Researcher: The target is thioredoxin, with this sequence: MTKIEVLGTGCAKCKRLFANTEQAIKELNITVDLVKIETLDQIAERGVMMTPALIINDEIVAEGRVPDVKEIKALLSE

The starting minibinder is: SLERLMKFKDLARRYKITVRKEMKENAGNPEVMKKYRKILSLADQVIATDDEDEARRLMKEILAIHLEIRAILN

Computed backbone of the complex, before any changes:
Amino acid sequence: MTKIEVLGTGCAKCKRLFANTEQAIKELNITVDLVKIETLDQIAERGVMMTPALIINDEIVAEGRVPDVKEIKALLSE
Amino acid sequence: SLERLMKFKDLARRYKITVRKEMKENAGNPEVMKKYRKILSLADQVIATDDEDEARRLMKEILAIHLEIRAILN
């Protein structure tokens, strides 16, 4: 099962990344394990330098930006 | 664990590279430059320590300061 982590401290960009990710999952009609990672401890442990960040199956695929739904769908199809 | 400590040190080294690049791009902003220099100092402490808990605390502080910088720069 695909594991997706959305990293961020709850800012507007972080909320937008989560919403875009949910929409991409819905449009692909797939079942995933989607989790928010919101504490600085957990974010730092994941090895990101910038938030928001998107991690798919333990790989950082976006950092410090908010990919749109189309890009996220492409990342999930790789 | 030693593995996690090494990952924090690797992240700190990467932070120094990124911060130096950002400093060149933002050299005209004294408030931001002060914060970048703080990050460089904290990153050196991460690289120097043998204490995983200290490294984690320092990395959290680095991330928090970097977020402050981005809020200033938009």
């Amino acid at each position: 099962m695909t594991k997706i982590e959305v990293l961020g401290t709850g800012c507007a960009k972080c909320k937008r990344l989560f919403a875009n990710t949910e929409q991409a999952i819905k449009e692909l009609n797939i079942t995933v394990d989607l989790v928010k990672i919101e504490t600085l401890d957990q974010i730092a442990e994941r090895g990101v330098m910038m938030t928001p960040a998107l991690i798919i199956n333990d790989e950082i695929v976006a950092e410090g930006r908010v990919p749109d739904v189309k890009e996220i769908k492409a990342l999930l199809s790789e | 664990s030693l593995e996690r400590l090494m990952k924090f040190k690797d992240l700190a080294r990467r932070y120094k590279i990124t911060v130096r690049k950002e400093m060149k791009e933002n050299a005209g902003n004294p408030e931001v430059m002060k914060k970048y220099r703080k990050i460089l100092s904290l990153a050196d402490q991460v690289i120097a320590t043998d204490d995983e808990d200290e490294a984690r605390r320092l990395m959290k502080e680095i991330l928090a300061i970097h977020l402050e910088i981005r809020a200033i720069l938009n």

Modeller: All structures and binding effects here are inferred by computation, not measured.

Researcher: What does M59L do in the binder's third helix?

Modeller: The starting design has no reliable placement on the target, so Met59 has no assignable contacts. Predicted binding is essentially unchanged with leucine. The placement stays uncertain, and the start remains the baseline.

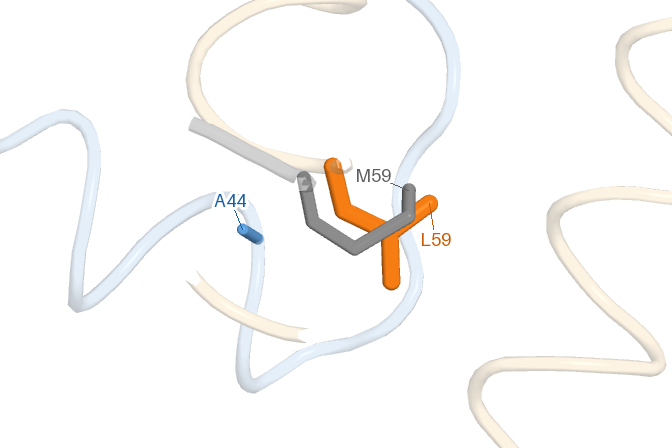
M59L near target Ala44, with the old side chain gray, the new one orange and target residues blue. Dashes in these pictures mark polar contacts in a single prediction; the discussion ignores those that don't recur across predictions.

Researcher: And K60H, next door?

Modeller: Binder Lys60 has no dependable contacts either. The design comes out about level in the prediction. Histidine leaves the docking unresolved and is not kept.

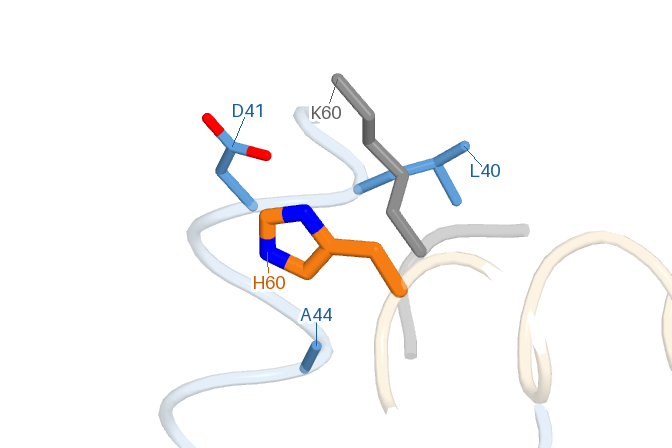
K60H with target Leu40, Asp41 and Ala44.

Researcher: How does R14I fare in the first helix?

Modeller: What binder Arg14 touches is uncertain at this stage. Predicted affinity falls. Isoleucine replaces a long, positively charged side chain with a short, branched one, but without a trustworthy pose, contacts cannot explain the loss.

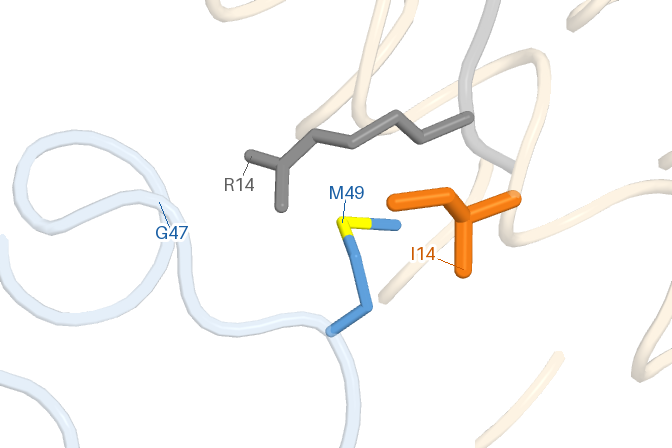
R14I with target Gly47 and Met49.

Researcher: What about L63F in the third helix?

Modeller: Binder Leu63 has no settled partners in this baseline. Predicted binding stays about the same. The larger aromatic side chain still yields no clear pose, so leucine stays.

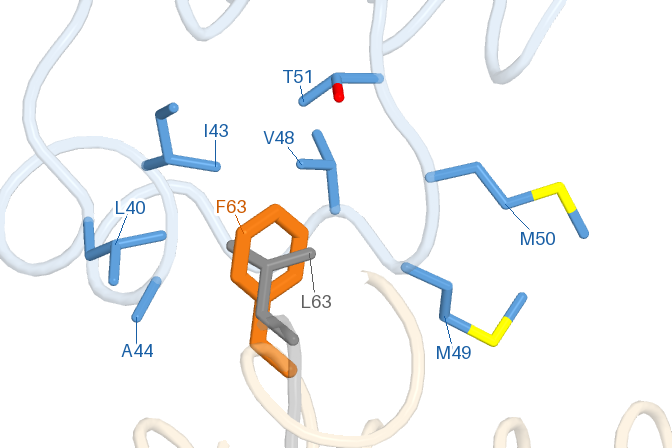
L63F with target Leu40, Ile43, Ala44, Val48, Met49, Met50 and Thr51.

Researcher: And the same exchange in the first helix, L11F?

Modeller: The contacts of binder Leu11 are likewise undefined. This design comes out behind in the prediction. Its placement is too uncertain to suggest why, and the start is still the baseline.

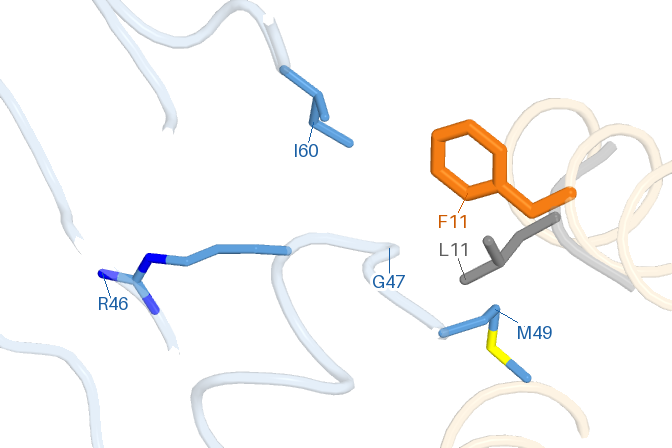
L11F with target Arg46, Gly47, Met49 and Ile60, the old binder overlaid on the new pose.

Researcher: What happens with R4M and Y15F together?

Modeller: Binder Arg4 and Tyr15 lie in the first helix, neither with reliable contacts. The pair gives a large predicted gain and becomes the baseline. The binder now has a defined pose, with Met4 against target Glu45 and Phe15 against target Met49. Shedding a charge and a hydroxyl may favor nonpolar packing, though neither edit can be credited alone.

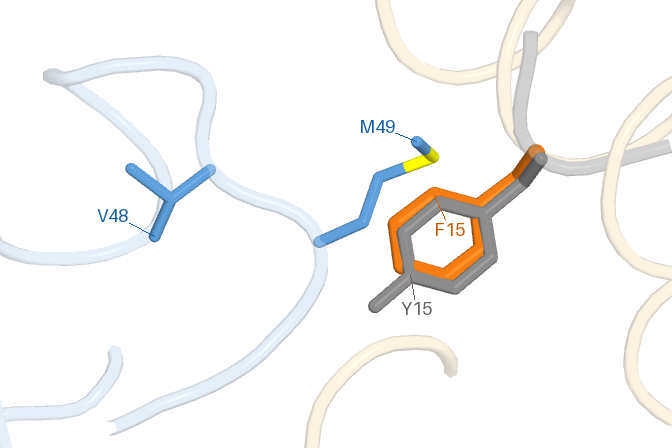
Y15F with target Val48 and Met49.

Researcher: With those in place, what does P30E do?

Modeller: Binder Pro30, in the second helix, makes no consistent contact with the target. Predicted binding is effectively unchanged. Glutamate makes none either, which probably explains the indifference, and the edit is left out.

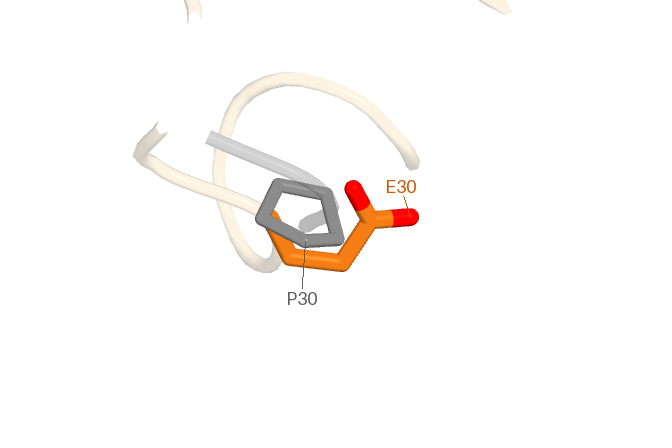
P30E, with no target residue near enough to draw.

Researcher: How about M4K?

Modeller: Binder Met4 rests against target Glu45. Predicted binding is reduced, so methionine stays. Lys4 only grazes Glu45, despite their opposite charges. Binder Phe8 loses its packing against target Ala44 and Glu45, and the salt bridge to target Asp41 passes from binder Arg56 to Lys60. Packing against the glutamate's carbon chain seems more useful here than offering a positive charge.

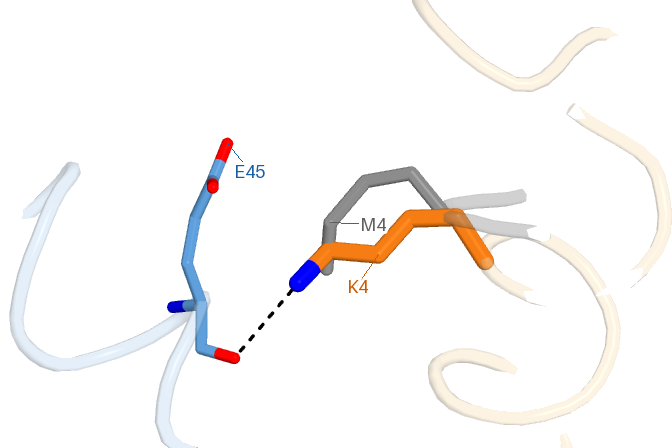
M4K with target Glu45.

Researcher: What follows from L63P?

Modeller: Binder Leu63 now nestles against target Leu40, Ile43 and Met49. Proline is predicted to destabilize the complex severely and is rejected. No reliable pose remains. Proline lacks the backbone amide hydrogen a helix needs, so it probably distorts the third helix while also removing hydrophobic contact.

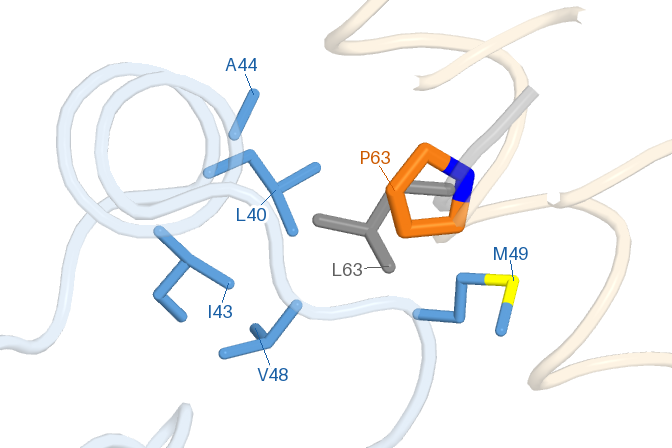
L63P overlaid on the earlier pose, with target Leu40, Ile43, Ala44, Val48 and Met49.

Researcher: And A64F, one position along?

Modeller: Binder Ala64 just brushes target Leu40. The design finishes roughly even in the prediction and is not adopted. Phe64 lies more fully against Leu40, and binder Arg70 gains packing with target Met50. The contacts do not explain why this extra packing brings no benefit.

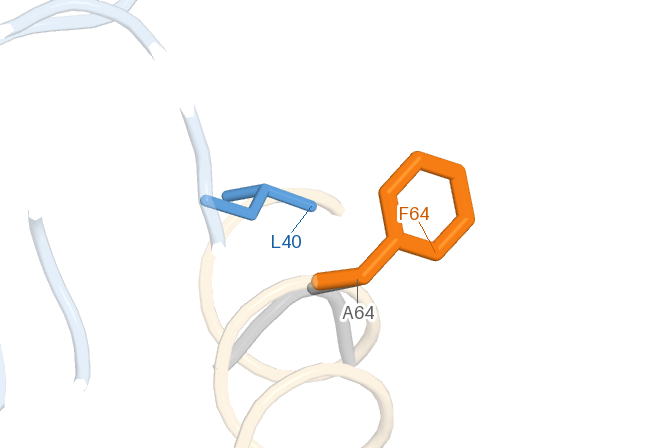
A64F with target Leu40.

Researcher: What does F15I do?

Modeller: Binder Phe15 leans on target Met49. Predicted affinity falls sharply, and phenylalanine is retained. With isoleucine, the binder no longer docks convincingly. Aromatic rings pair well with methionine's sulfur, and a shorter, branched side chain probably cannot reproduce that fit, although it too is hydrophobic.

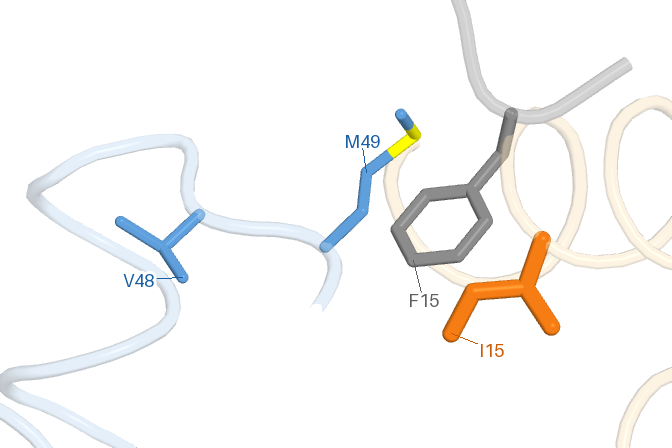
F15I with target Val48 and Met49.

Researcher: What about R70I, late in the third helix?

Modeller: Binder Arg70 makes only glancing contact with target Met50. The edit brings a large predicted loss and is dropped. The pose becomes uncertain, and so light an original contact does not account for an effect this big.

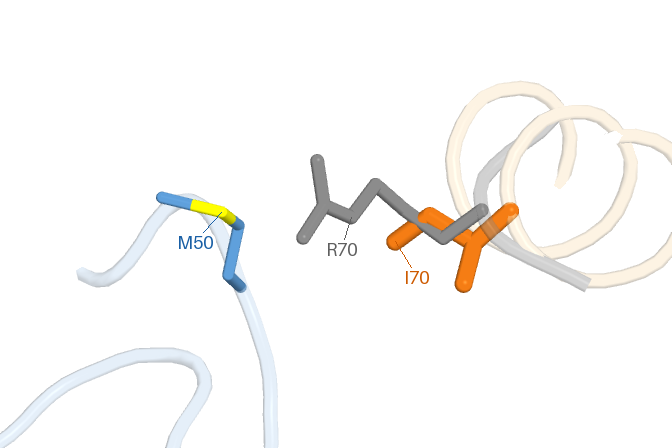
R70I overlaid on the earlier pose, with target Met50.

Researcher: How do L11Y and H66I behave together?

Modeller: Binder Leu11 sits against target Gly47. In the third helix, binder His66 hydrogen-bonds to the backbone of target Met49 and contacts Met50. Predicted binding is about unchanged, so neither edit is kept.

Tyr11 hydrogen-bonds to the backbone of target Glu45 and lies along Glu45, Arg46 and Gly47, while Ile66 meets target Met49 without a hydrogen bond. Binder Phe15 adds contacts with target Gly47 and Val48, and binder Lys60 forms a salt bridge with target Asp41, but binder Leu63 loses target Met49. These gains and losses may cancel.

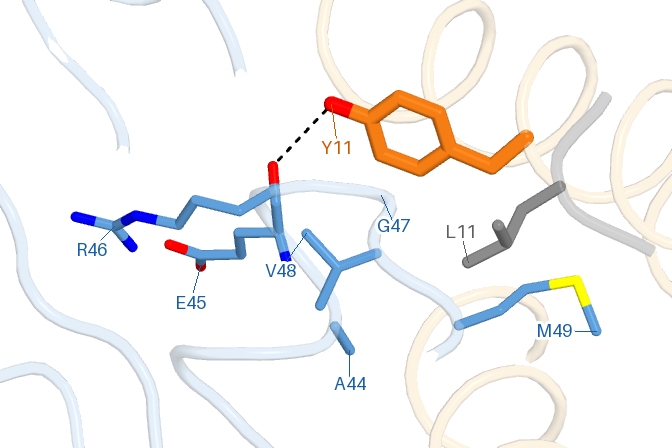
L11Y with the target stretch from Ala44 to Met49.

Researcher: And F15W combined with N74E?

Modeller: Binder Phe15 contacts target Met49, while Asn74, at the binder's tail, skims target Lys13. This design comes out far behind in the prediction, and the baseline holds. Both new residues keep those partners, but other contacts vanish: binder Phe8 with target Ala44, binder Leu63 with target Met49, and the salt bridge from binder Arg56 to target Asp41. The bulkier tryptophan may shift the helices, although its effect cannot be separated from that of N74E.

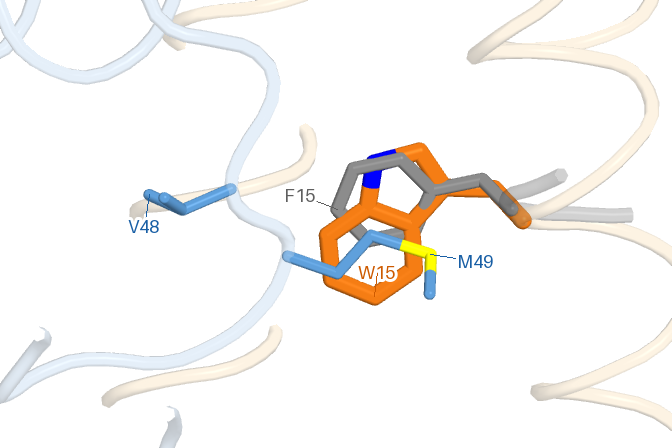
F15W with target Val48 and Met49.

Researcher: What does H66F do by itself?

Modeller: Binder His66 has its hydrogen bond to the backbone of target Met49 and its contact with Met50. Predicted affinity rises, and H66F joins the baseline. Phe66 gives up the hydrogen bond but stays against Met50, and binder Leu11 now reaches target Met49. A nonpolar ring plausibly suits these methionines better than polar histidine does. Isoleucine brought no predicted gain here, so shape may matter too, but it came paired with L11Y.

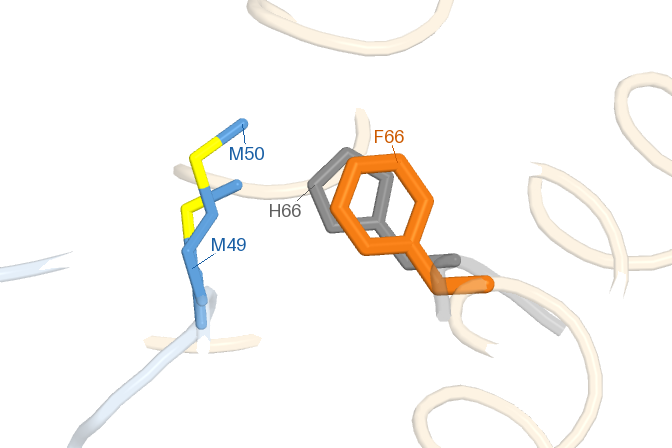
H66F with target Met49 and Met50.

Researcher: On that baseline, how does K60V fare?

Modeller: Binder Lys60 lies against target Leu40 and Asp41. Valine is predicted to stabilize the complex and is carried forward. It keeps both partners, and binder Leu63 picks up contact with target Leu40. A compact nonpolar side chain probably fits beside that leucine better than flexible, charged lysine. Histidine made no predicted difference here, but it is polar and appeared in a design without a settled pose.

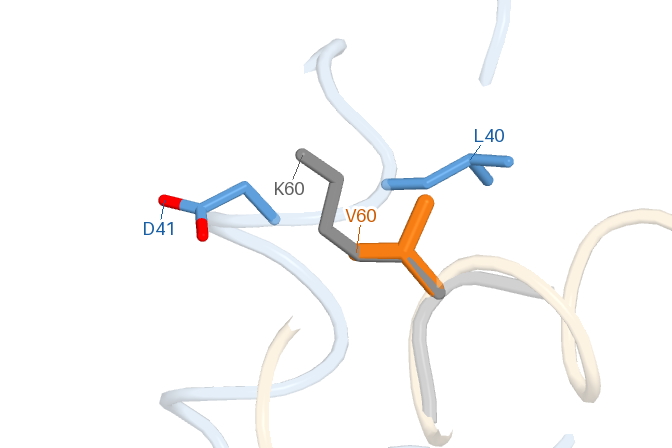
K60V with target Leu40 and Asp41.

Researcher: What about T49S?

Modeller: Binder Thr49 sits in a loop with no lasting target contact. Predicted affinity holds about steady. Serine also stays off the interface, so losing a methyl group probably matters little, and the baseline keeps threonine.

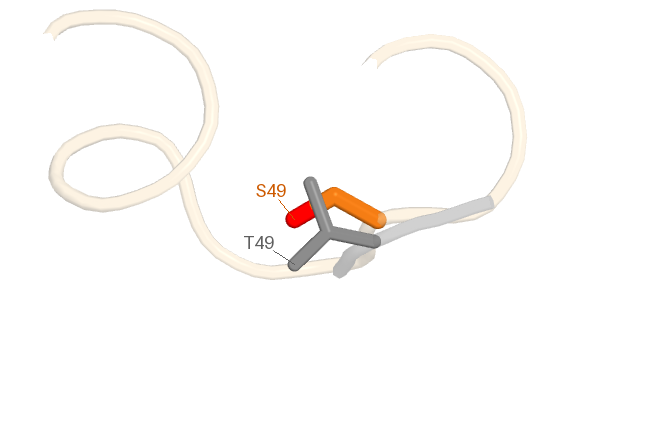
T49S, with no target residue close enough to show.

Researcher: And F8I in the first helix?

Modeller: Binder Phe8 covers target Ala44 and Glu45. Predicted binding is much the same, so the edit is not taken up. Ile8 makes no consistent target contact, and binder Arg56 loses its packing with target Asp41, but binder Met59 now meets target Ala44. That may compensate for the missing ring.

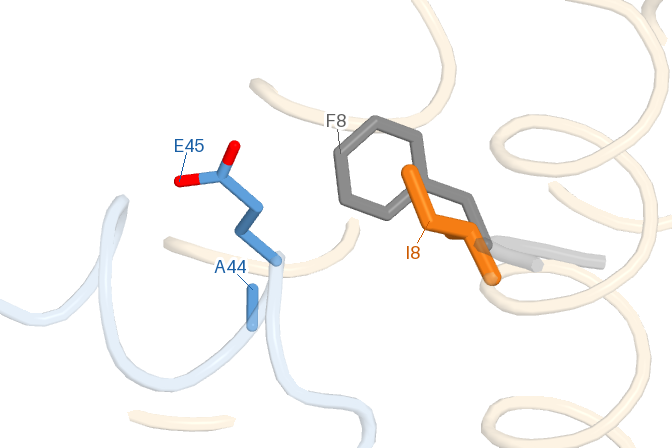
F8I with target Ala44 and Glu45.

Researcher: Which design is best overall?

Modeller: The one carrying R4M, Y15F, K60V and H66F. It comes out far ahead of the start in the prediction, with a confidently modelled interface. Its sequence is: SLEMLMKFKDLARRFKITVRKEMKENAGNPEVMKKYRKILSLADQVIATDDEDEARRLMVEILAIFLEIRAILN

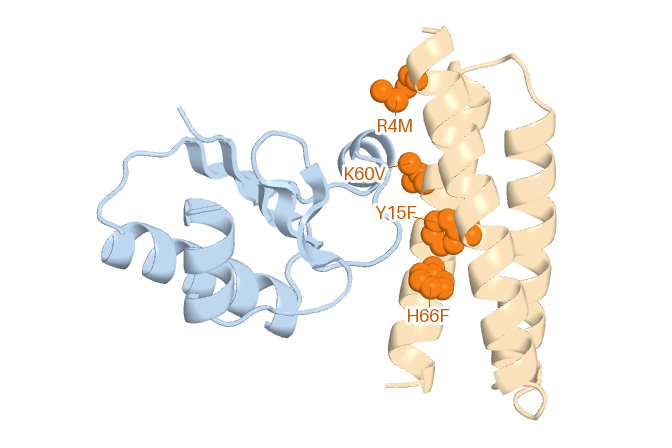
The final complex, with the target pale blue, the binder pale orange and side chains that differ from the start as orange spheres.

Researcher: What does this target want from a binder?

Modeller: The predictions favor fitted hydrophobic packing from the binder's first and third helices, centered on target Met49. Binder Leu11, Phe15, Thr18, Leu63 and Phe66 all contact that methionine. Phenylalanine is preferred at binder position 15 and at 66, where it also covers target Met50. Beside target Leu40, the favored residues are a compact valine at binder position 60 and a helix-compatible hydrophobic residue such as leucine at 63.

Polar contacts border this patch. Binder Arg14 hydrogen-bonds to the backbone of target Gly47 and forms a salt bridge with target Glu63. Binder Arg56 pairs with target Asp41 and Glu45, and binder Lys7 hydrogen-bonds to the Glu45 backbone. Yet an acidic neighbor does not always call for a positive charge, since methionine is favored over lysine at binder position 4.

The predictions argue against proline at binder position 63, isoleucine at 14, 15 or 70, and tryptophan at 15 together with N74E. Phenylalanine at 11 is also disfavored, at least in the starting design. Extra bulk at 64 and the edits away from the interface, at 30 and 49, offer no predicted advantage.